The target was a putative DNA-binding protein from Alloprevotella tannerae.

Target sequence: MKIMLYYLVSRRNPLKREEIKWYAQPVRVRPIELQTLATDIESRTTLSRADVKGLLDAVEHELIAQLAAGNRVALGDLGSFKLKIRSRGEKEKKKFTPKNILGTRVLFRCSTKLRHYFSLQGGSVRLMQVKSEKDQTPAPKSGQ

Starting minibinder sequence: GRAELERSARIMRKLLVDLERDPADDLMYPILVFLFEFMLWQNRQRIRRSRDPELKRGYRRDYREFRAAYRAIRRRHGQ

This is the structural model for those sequences.
């Protein structure tokens, strides 16, 4: 069972300035590097570390290439990537020109399986409150 | 080239061994399925792009054989 650390932060309600509410903020963490991921996969498969790293590098390369070609890319039970075009609208279709295009964005959409896995009902992650981002000792259970 | 063809075949054979395991017992199984299907797709692109007839035939042969073996495993596991 994995533990995700969080601490409390206060935020002012933009619609009601006198109202301040407390929210959970995840403790920032260092990303897992590709090499560490490859070691973990190697330990669970017949693949060598070099095989895993080479394959993951190839997936990354092809993901970028396919997105650049305008294709949607599905990563099995993880979800999918696609490009979304951003544009400034026009009232009349015939007045739309390429100058209306503001750019593109990469979008990721989680699969249903991944969303369920990390939902509260999925039960895969335990949350633990710490005193602050810099003092990661456990907070008292009463939300302190 | 030929070295890439042989490496691809070696990796796909290893993945087939891992895919024989019971899907219910392996949290990594969906990743293995994804990686294998990516390898099949990659072989298909290499068939299309290769200008060397011998390499083209090699990728085509591997694609057919690995795809058939993969489908057999998936059927045994109930897809």
């Amino acid at each position: 069972m994995k533990i995700m650390l969080y601490y409390l932060v206060s935020r002012r309600n933009p619609l009601k300035r006198e109202e301040i509410k407390w929210y959970a903020q995840p403790v920032r963490v260092r990303p897992i590097e590709l090499q560490t991921l490859a070691t973990d996969i190697e330990s669970r498969t017949t693949l060598s570390r070099a095989d895993v790293k080479g394959l993951l590098d190839a997936v990354e390369h092809e993901l970028i290439a396919q997105l650049a070609a305008g294709n949607r890319v599905a990563l099995g039970d993880l979800g999918s990537f696609k490009l979304k075009i951003r544009s400034r609208g026009e009232k009349e279709k015939k007045k739309f020109t390429p100058k209306n295009i503001l750019g593109t964005r990469v979008l990721f959409r989680c699969s249903t399986k991944l969303r369920h896995y990390f939902s509260l009902q999925g039960g895969s992650v335990r949350l633990m409150q710490v005193k602050s981002e810099k003092d990661q000792t456990p907070a008292p259970k009463s939300g302190q | 080239g030929r070295a890439e063809l042989e490496r691809s075949a070696r990796i796909m054979r290893k993945l087939l061994v891992d895919l024989e395991r019971d899907p219910a017992d392996d949290l990594m199984y969906p990743i293995l399925v994804f990686l294998f299907e990516f390898m099949l797709w990659q072989n298909r692109q290499r068939i299309r792009r290769s200008r060397d007839p011998e390499l083209k035939r090699g990728y085509r042969r591997d694609y057919r054989e690995f795809r058939a073996a993969y489908r057999a495993i998936r059927r045994r596991h109930g897809q």

Nothing was measured in a lab, so every structure and outcome here is a computed prediction.

The first step made two replacements in the binder, L15H and L27V. L15, in helix 1, rested against target L47, while L27, in helix 2, had no steady contact. The variant was predicted to bind far worse than its parent, the best design so far, and was dropped. It could not be placed reliably on the target. A polar histidine may have suited the leucine contact poorly, but the two replacements were not tested separately.

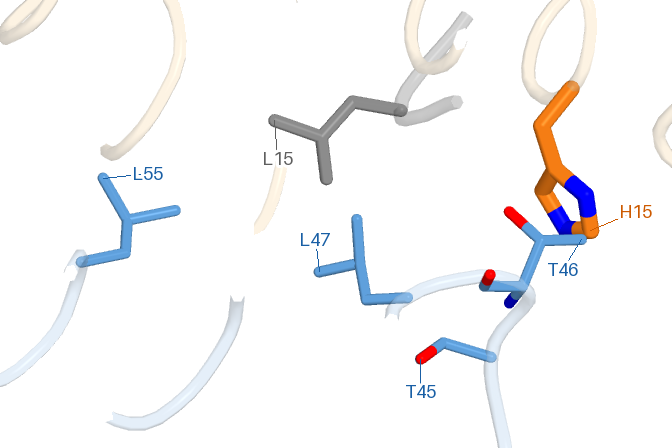
L15H laid onto the parent's pose near target T45, T46, L47 and L55, with the old side chain gray, the new one orange and target residues blue. Dashes in these pictures mark polar contacts in a single prediction; some don't hold up in repeat predictions, and the text doesn't count them.

The next step combined K14P and L32D. Binder K14 touched target L47, formed a salt bridge with target D51 and hydrogen-bonded through its backbone to target T46. Binder L32 only grazed target T45. Against the parent, the prediction was far worse. No dependable pose emerged. Proline lacks the amide hydrogen that a helix needs and may have distorted helix 1, though the new charge at position 32 could also have hurt.

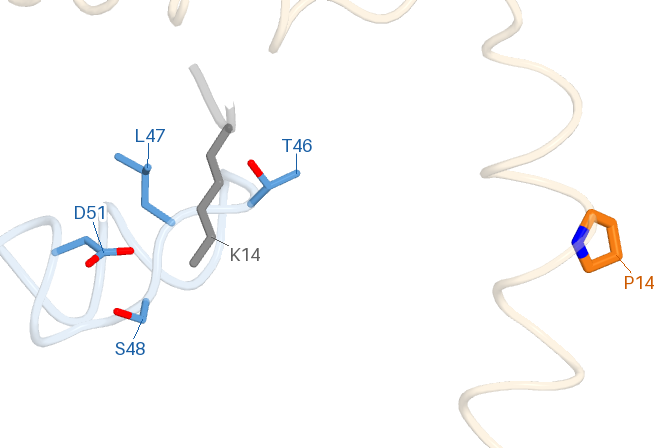
K14P laid onto the parent's pose, with target T46, L47, S48 and D51.

K14N then changed that lysine alone, removing the charge that paired with target D51. The replacement was predicted to spare affinity, and the parent was retained. Asparagine kept the backbone hydrogen bond to target T46 and leaned against that residue, suggesting that the salt bridge was dispensable.

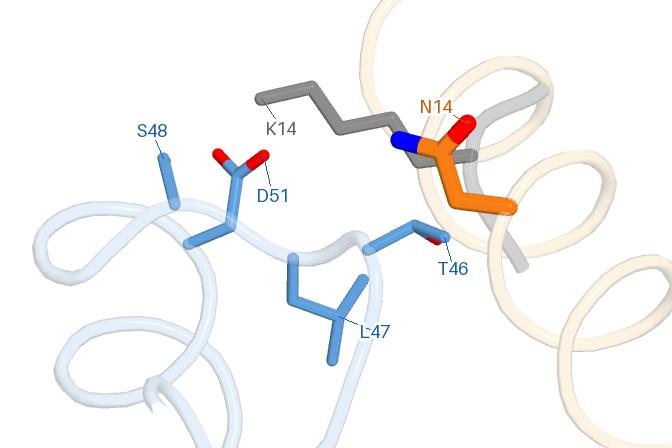
K14N beside target T46, L47, S48 and D51.

K14R was paired with M39L, replacing the same lysine and a helix 2 methionine that touched target L55. In the prediction, they left the binder no more or less sticky, and neither was kept. Arginine preserved the lysine's contacts and leucine still met target L55, as might be expected of two conservative changes.

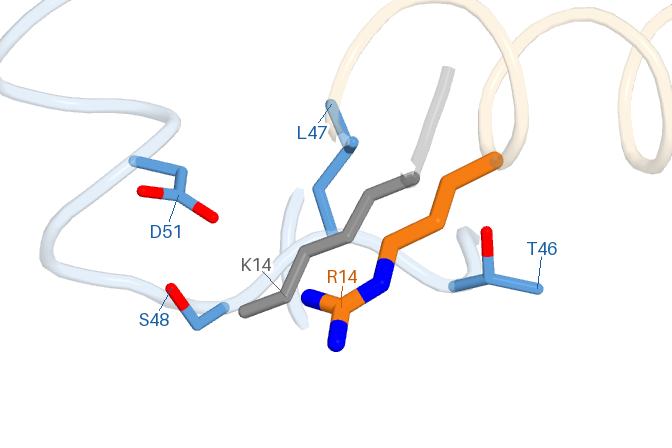
K14R beside target T46, L47, S48 and D51.

L27I and F38V came next. Binder L27 had no regular partner, whereas F38 lay against target L55, A58, V59 and E62. The variant's predicted affinity came out behind the parent's. Its pose was too uncertain to give contacts. Valine probably could not cover the surface that the ring had spanned, although L27I may have contributed.

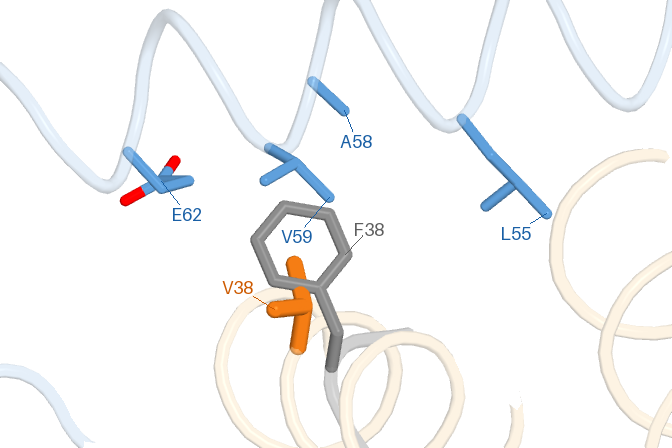
F38V with target L55, A58, V59 and E62.

Another step joined R10P to K14R. Binder R10 made no lasting contact, while K14 engaged target T46, L47 and D51. This variant was predicted to bind worse than the parent. No reliable placement was found. Since K14R had been tolerated earlier, the likelier cause was a proline disturbing helix 1.

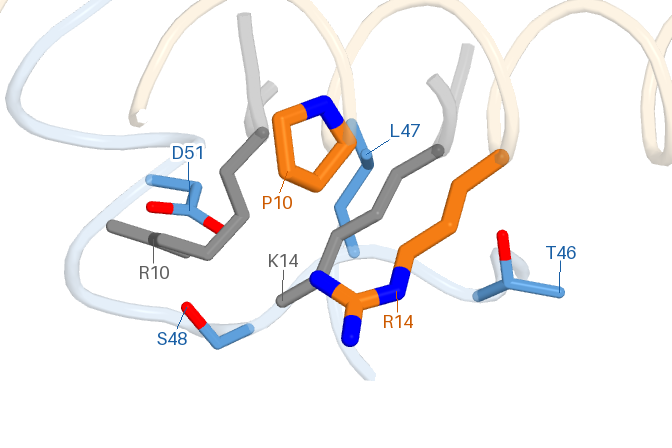
K14R and R10P with target T46, L47, S48 and D51.

K14L put a hydrophobic side chain in place of the lysine next to target L47 and D51. Compared with the parent, the computed result was equivalent, so it was not adopted. Leucine touched target T46 and L47 and kept the backbone hydrogen bond. Lysine, asparagine, arginine and leucine all made that bond, which suggested that the backbone mattered more here than the side chain.

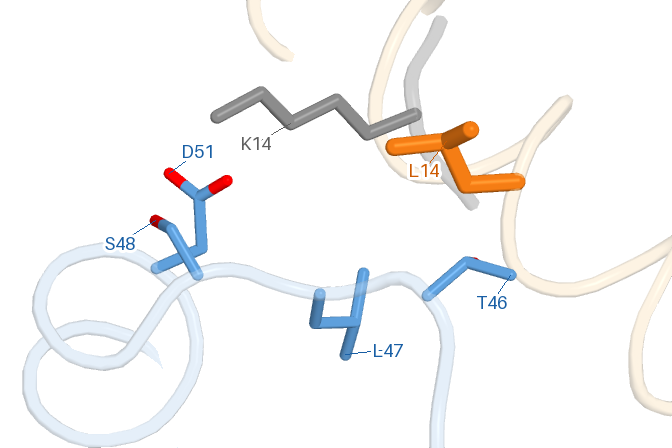
K14L beside target T46, L47, S48 and D51.

P23A and F36H altered a binder loop and helix 2, at positions without steady target contacts. Together they were predicted to compromise affinity severely. The variant had no trustworthy pose, and the parent's contacts did not explain the loss. An effect on the binder's own shape was one possibility.

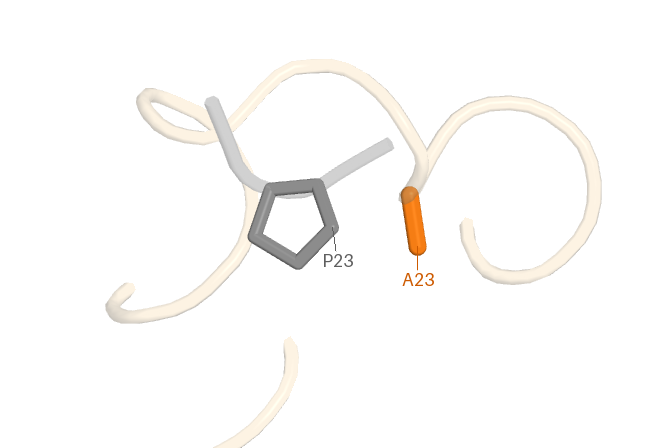
P23A laid onto the parent's pose, with no target residue close enough to draw.

F36A then trimmed that same phenylalanine, which had no target partner, to a methyl group. It rendered the binder stickier in the prediction, and the variant became the parent. Alanine made no steady contact either. Elsewhere, binder R74 gained a salt bridge with target D77 while nearing the like charge of target K113. Both changes had also appeared with K14L without benefit, so the contacts did not account for the gain.

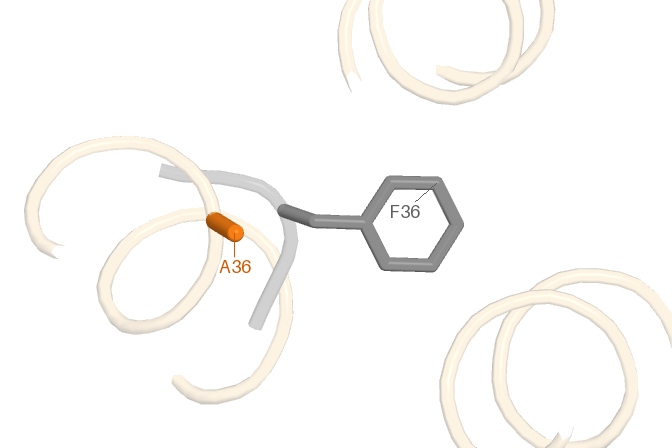
F36A, with no target residue close enough to draw.

On this parent, R21A was combined with F38Y. Binder R21 hydrogen-bonded from a loop to the backbone of target R44, and F38 covered the patch around target L55 and V59. Predicted affinity came out far behind the parent's. The pose was unresolved. The cause may have been the missing hydrogen bond, a tyrosine hydroxyl pressed into a largely nonpolar patch, or both.

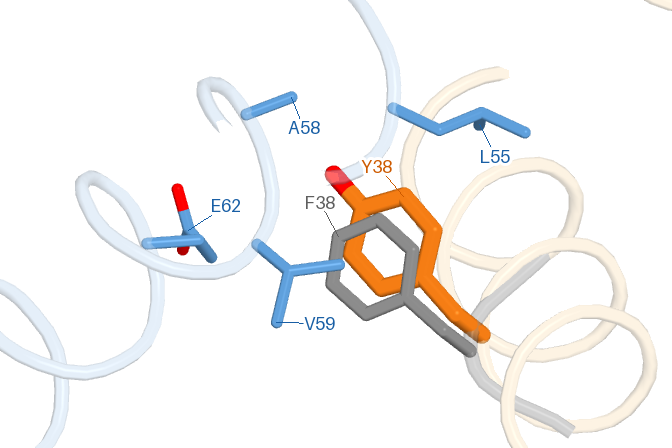
F38Y with target L55, A58, V59 and E62.

P30F replaced a helix 2 proline that had no consistent contact with the target. The variant was predicted to bind better and became the parent, carrying F36A with it. The new ring lay against target D77, L78, K113, L114 and Y117. Binder D25, D26 and Q79 also gained contacts with target R44, Y117 and K113, respectively, while binder R21 lost its hydrogen bond. Covering additional leucine and tyrosine surface probably drove the gain, and removing a helical proline may have helped.

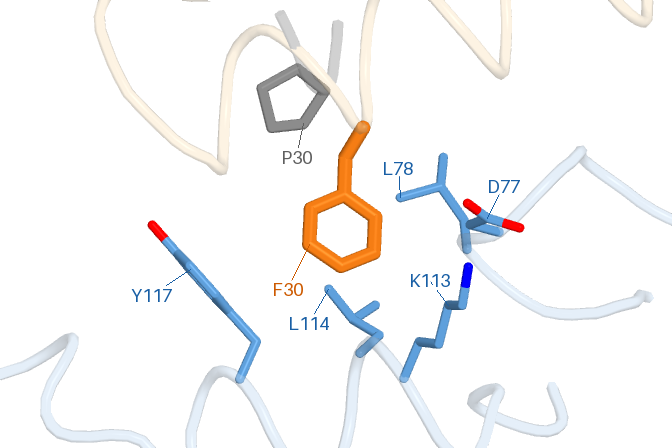
P30F with target D77, L78, K113, L114 and Y117.

L27F and F34H followed. Binder L27 now brushed target Y117, and F34 sat against target V59, L75 and L78. Relative to the parent, the modelled result was far worse. Histidine retained only target L78, binder F27 found no steady partner, and binder F30 lost target K113 and Y117. A polar ring was probably a poor match for three aliphatic residues, though its effect was not isolated.

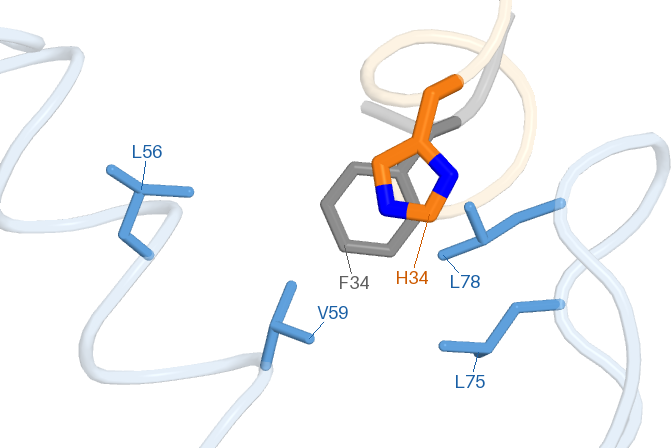
F34H with target L56, V59, L75 and L78.

D26Q removed the charge from a binder loop residue that rested on target Y117. The replacement was predicted to leave affinity about unchanged and was not carried forward. Glutamine touched the same tyrosine, so this contact apparently did not require an acid.

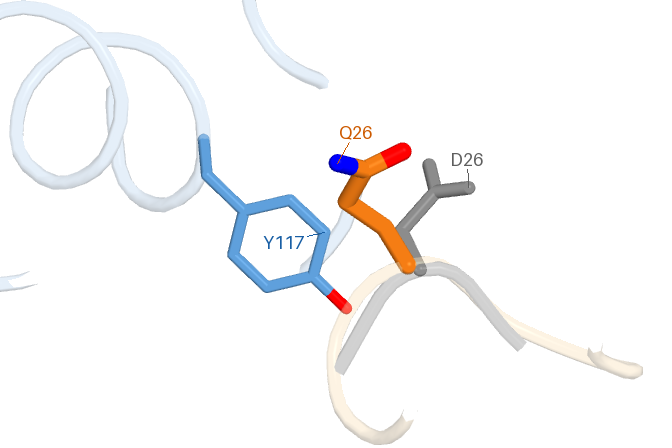
D26Q beside target Y117.

The following step paired L27P with G58A. Binder L27 made only a glancing contact with target Y117, and G58, in helix 3, had no steady one. The pair made the modelled binder neither more nor less sticky, and the parent stayed. Binder P27 settled against target Y117, while the new alanine found no partner. Binder M28 regained target I41, but D25 and D26 of the binder lost their contacts, so gains and losses may have cancelled. Proline was perhaps tolerated because it sat at the start of a helix.

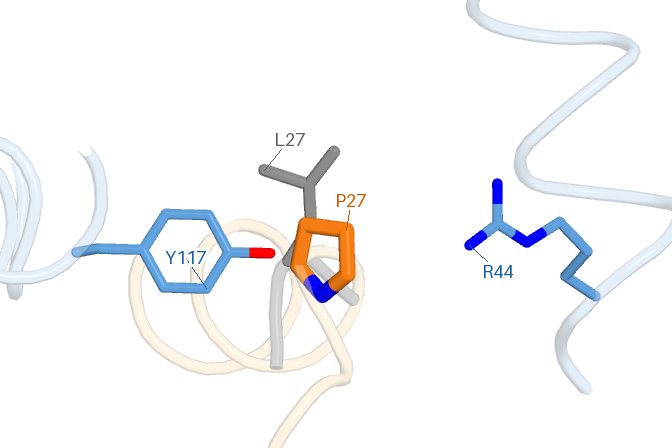
L27P with target R44 and Y117.

D18G and D25E changed two binder aspartates. D18 touched target T45 and T46 and hydrogen-bonded to both the backbone and side chain of T46, while D25 formed a salt bridge with target R44. Set against the parent, predicted affinity fell behind. Glycine only skimmed target R44 and T45, glutamate lost the salt bridge, and binder K14 lost its pairing with target D51. Removing the hydrogen bonds of D18 was a plausible cause, but D25E could have shared the blame.

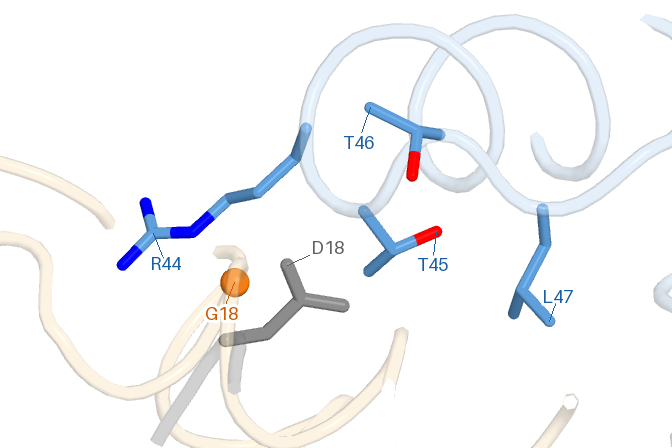
D18G with target R44, T45, T46 and L47.

D18L, made alone, exchanged the aspartate bonded to target T46 for a nonpolar residue of similar shape. The variant was predicted to bind far worse. Leucine touched target T45 and L47 but could not supply the hydrogen bonds, and the backbone bond from binder K14 to target T46 disappeared too. This target loop seemed to need a polar partner, for which packing was no substitute.

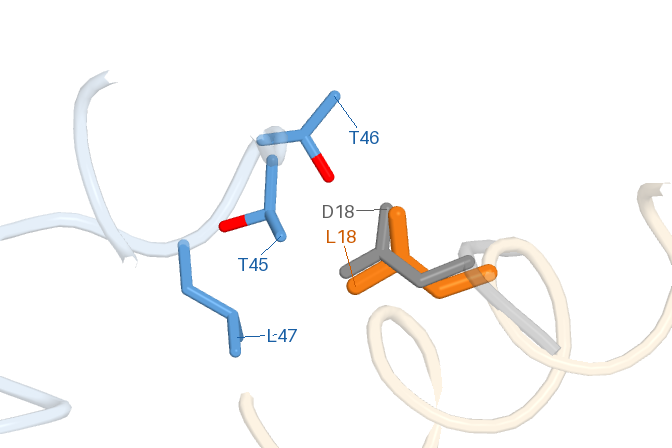
D18L with target T45, T46 and L47.

D26M revisited the binder loop aspartate lying against target Y117. The prediction was equivalent to the parent's, and the replacement was set aside. Methionine kept the tyrosine contact, as glutamine had, suggesting that this position accepted charged, polar and nonpolar side chains alike.

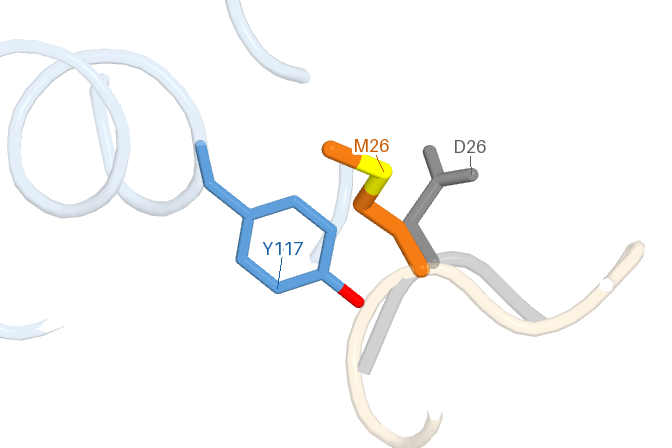
D26M beside target Y117.

L27E was then made with D62L. Binder L27 lightly touched target Y117, and D62, in helix 3, had no steady contact. The pair was predicted to boost affinity, and both entered the parent. Binder E27 formed a salt bridge with target R44, lay against target Y117 and hydrogen-bonded to it through its own backbone. Binder R21 and D26 also engaged target R44, while binder D25 let go of it. This network offered a likely reason, but binder L62, though without a target partner, may have helped through the fold.

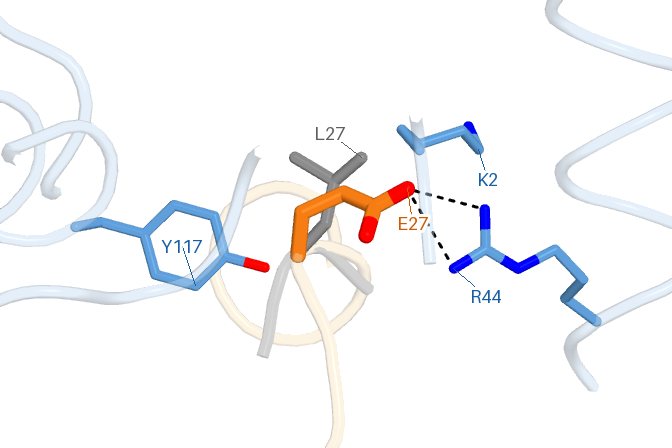
L27E with target K2, R44 and Y117.

I11Y and D18E both changed helix 1, where I11 touched target D51 and D18 hydrogen-bonded to target T46. They rendered the binder far less sticky in the prediction and were discarded. Tyrosine reached target D51 and L55, and glutamate kept both hydrogen bonds. However, binder K14 lost its hold on target T46, and binder L15 lost target L47. Either larger side chain may have pushed the helix out of its close fit.

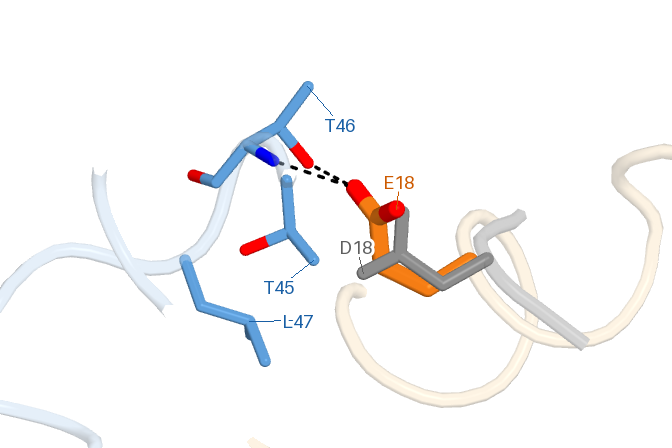
D18E with target T45, T46 and L47.

The best design overall carried L27E, P30F, F36A and D62L. It was predicted to bind far better than the starting design, with a confidently modelled interface.

Final sequence: GRAELERSARIMRKLLVDLERDPADDEMYFILVFLAEFMLWQNRQRIRRSRDPELKRGYRRLYREFRAAYRAIRRRHGQ

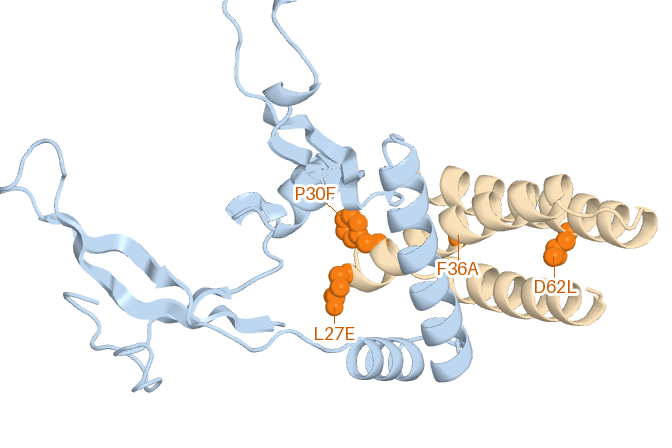
The final complex, with the target pale blue, the binder pale orange and side chains that differ from the start as orange spheres.

For this target, the predictions favored a hydrophobic face on binder helix 2. Phenylalanine suited position 30 against target L78, L114 and Y117, position 34 against target V59, L75 and L78, and position 38 against target L55, A58 and V59. On helix 1, they favored aspartate at 18 and an undisturbed backbone at 14, both bonded to target T46, with leucine at 15 against target L47. Glutamate at binder position 27 appeared to suit target R44, although it was tested only alongside D62L, and alanine was preferred at 36 for reasons the contacts did not reveal.

Binder positions 14 and 26 tolerated varied side chains. The predictions disfavored leucine at 18 and, on the less certain evidence of paired replacements, glycine or glutamate there, prolines within helix 1, extra bulk at 11, and smaller or more polar residues at 15, 34 and 38.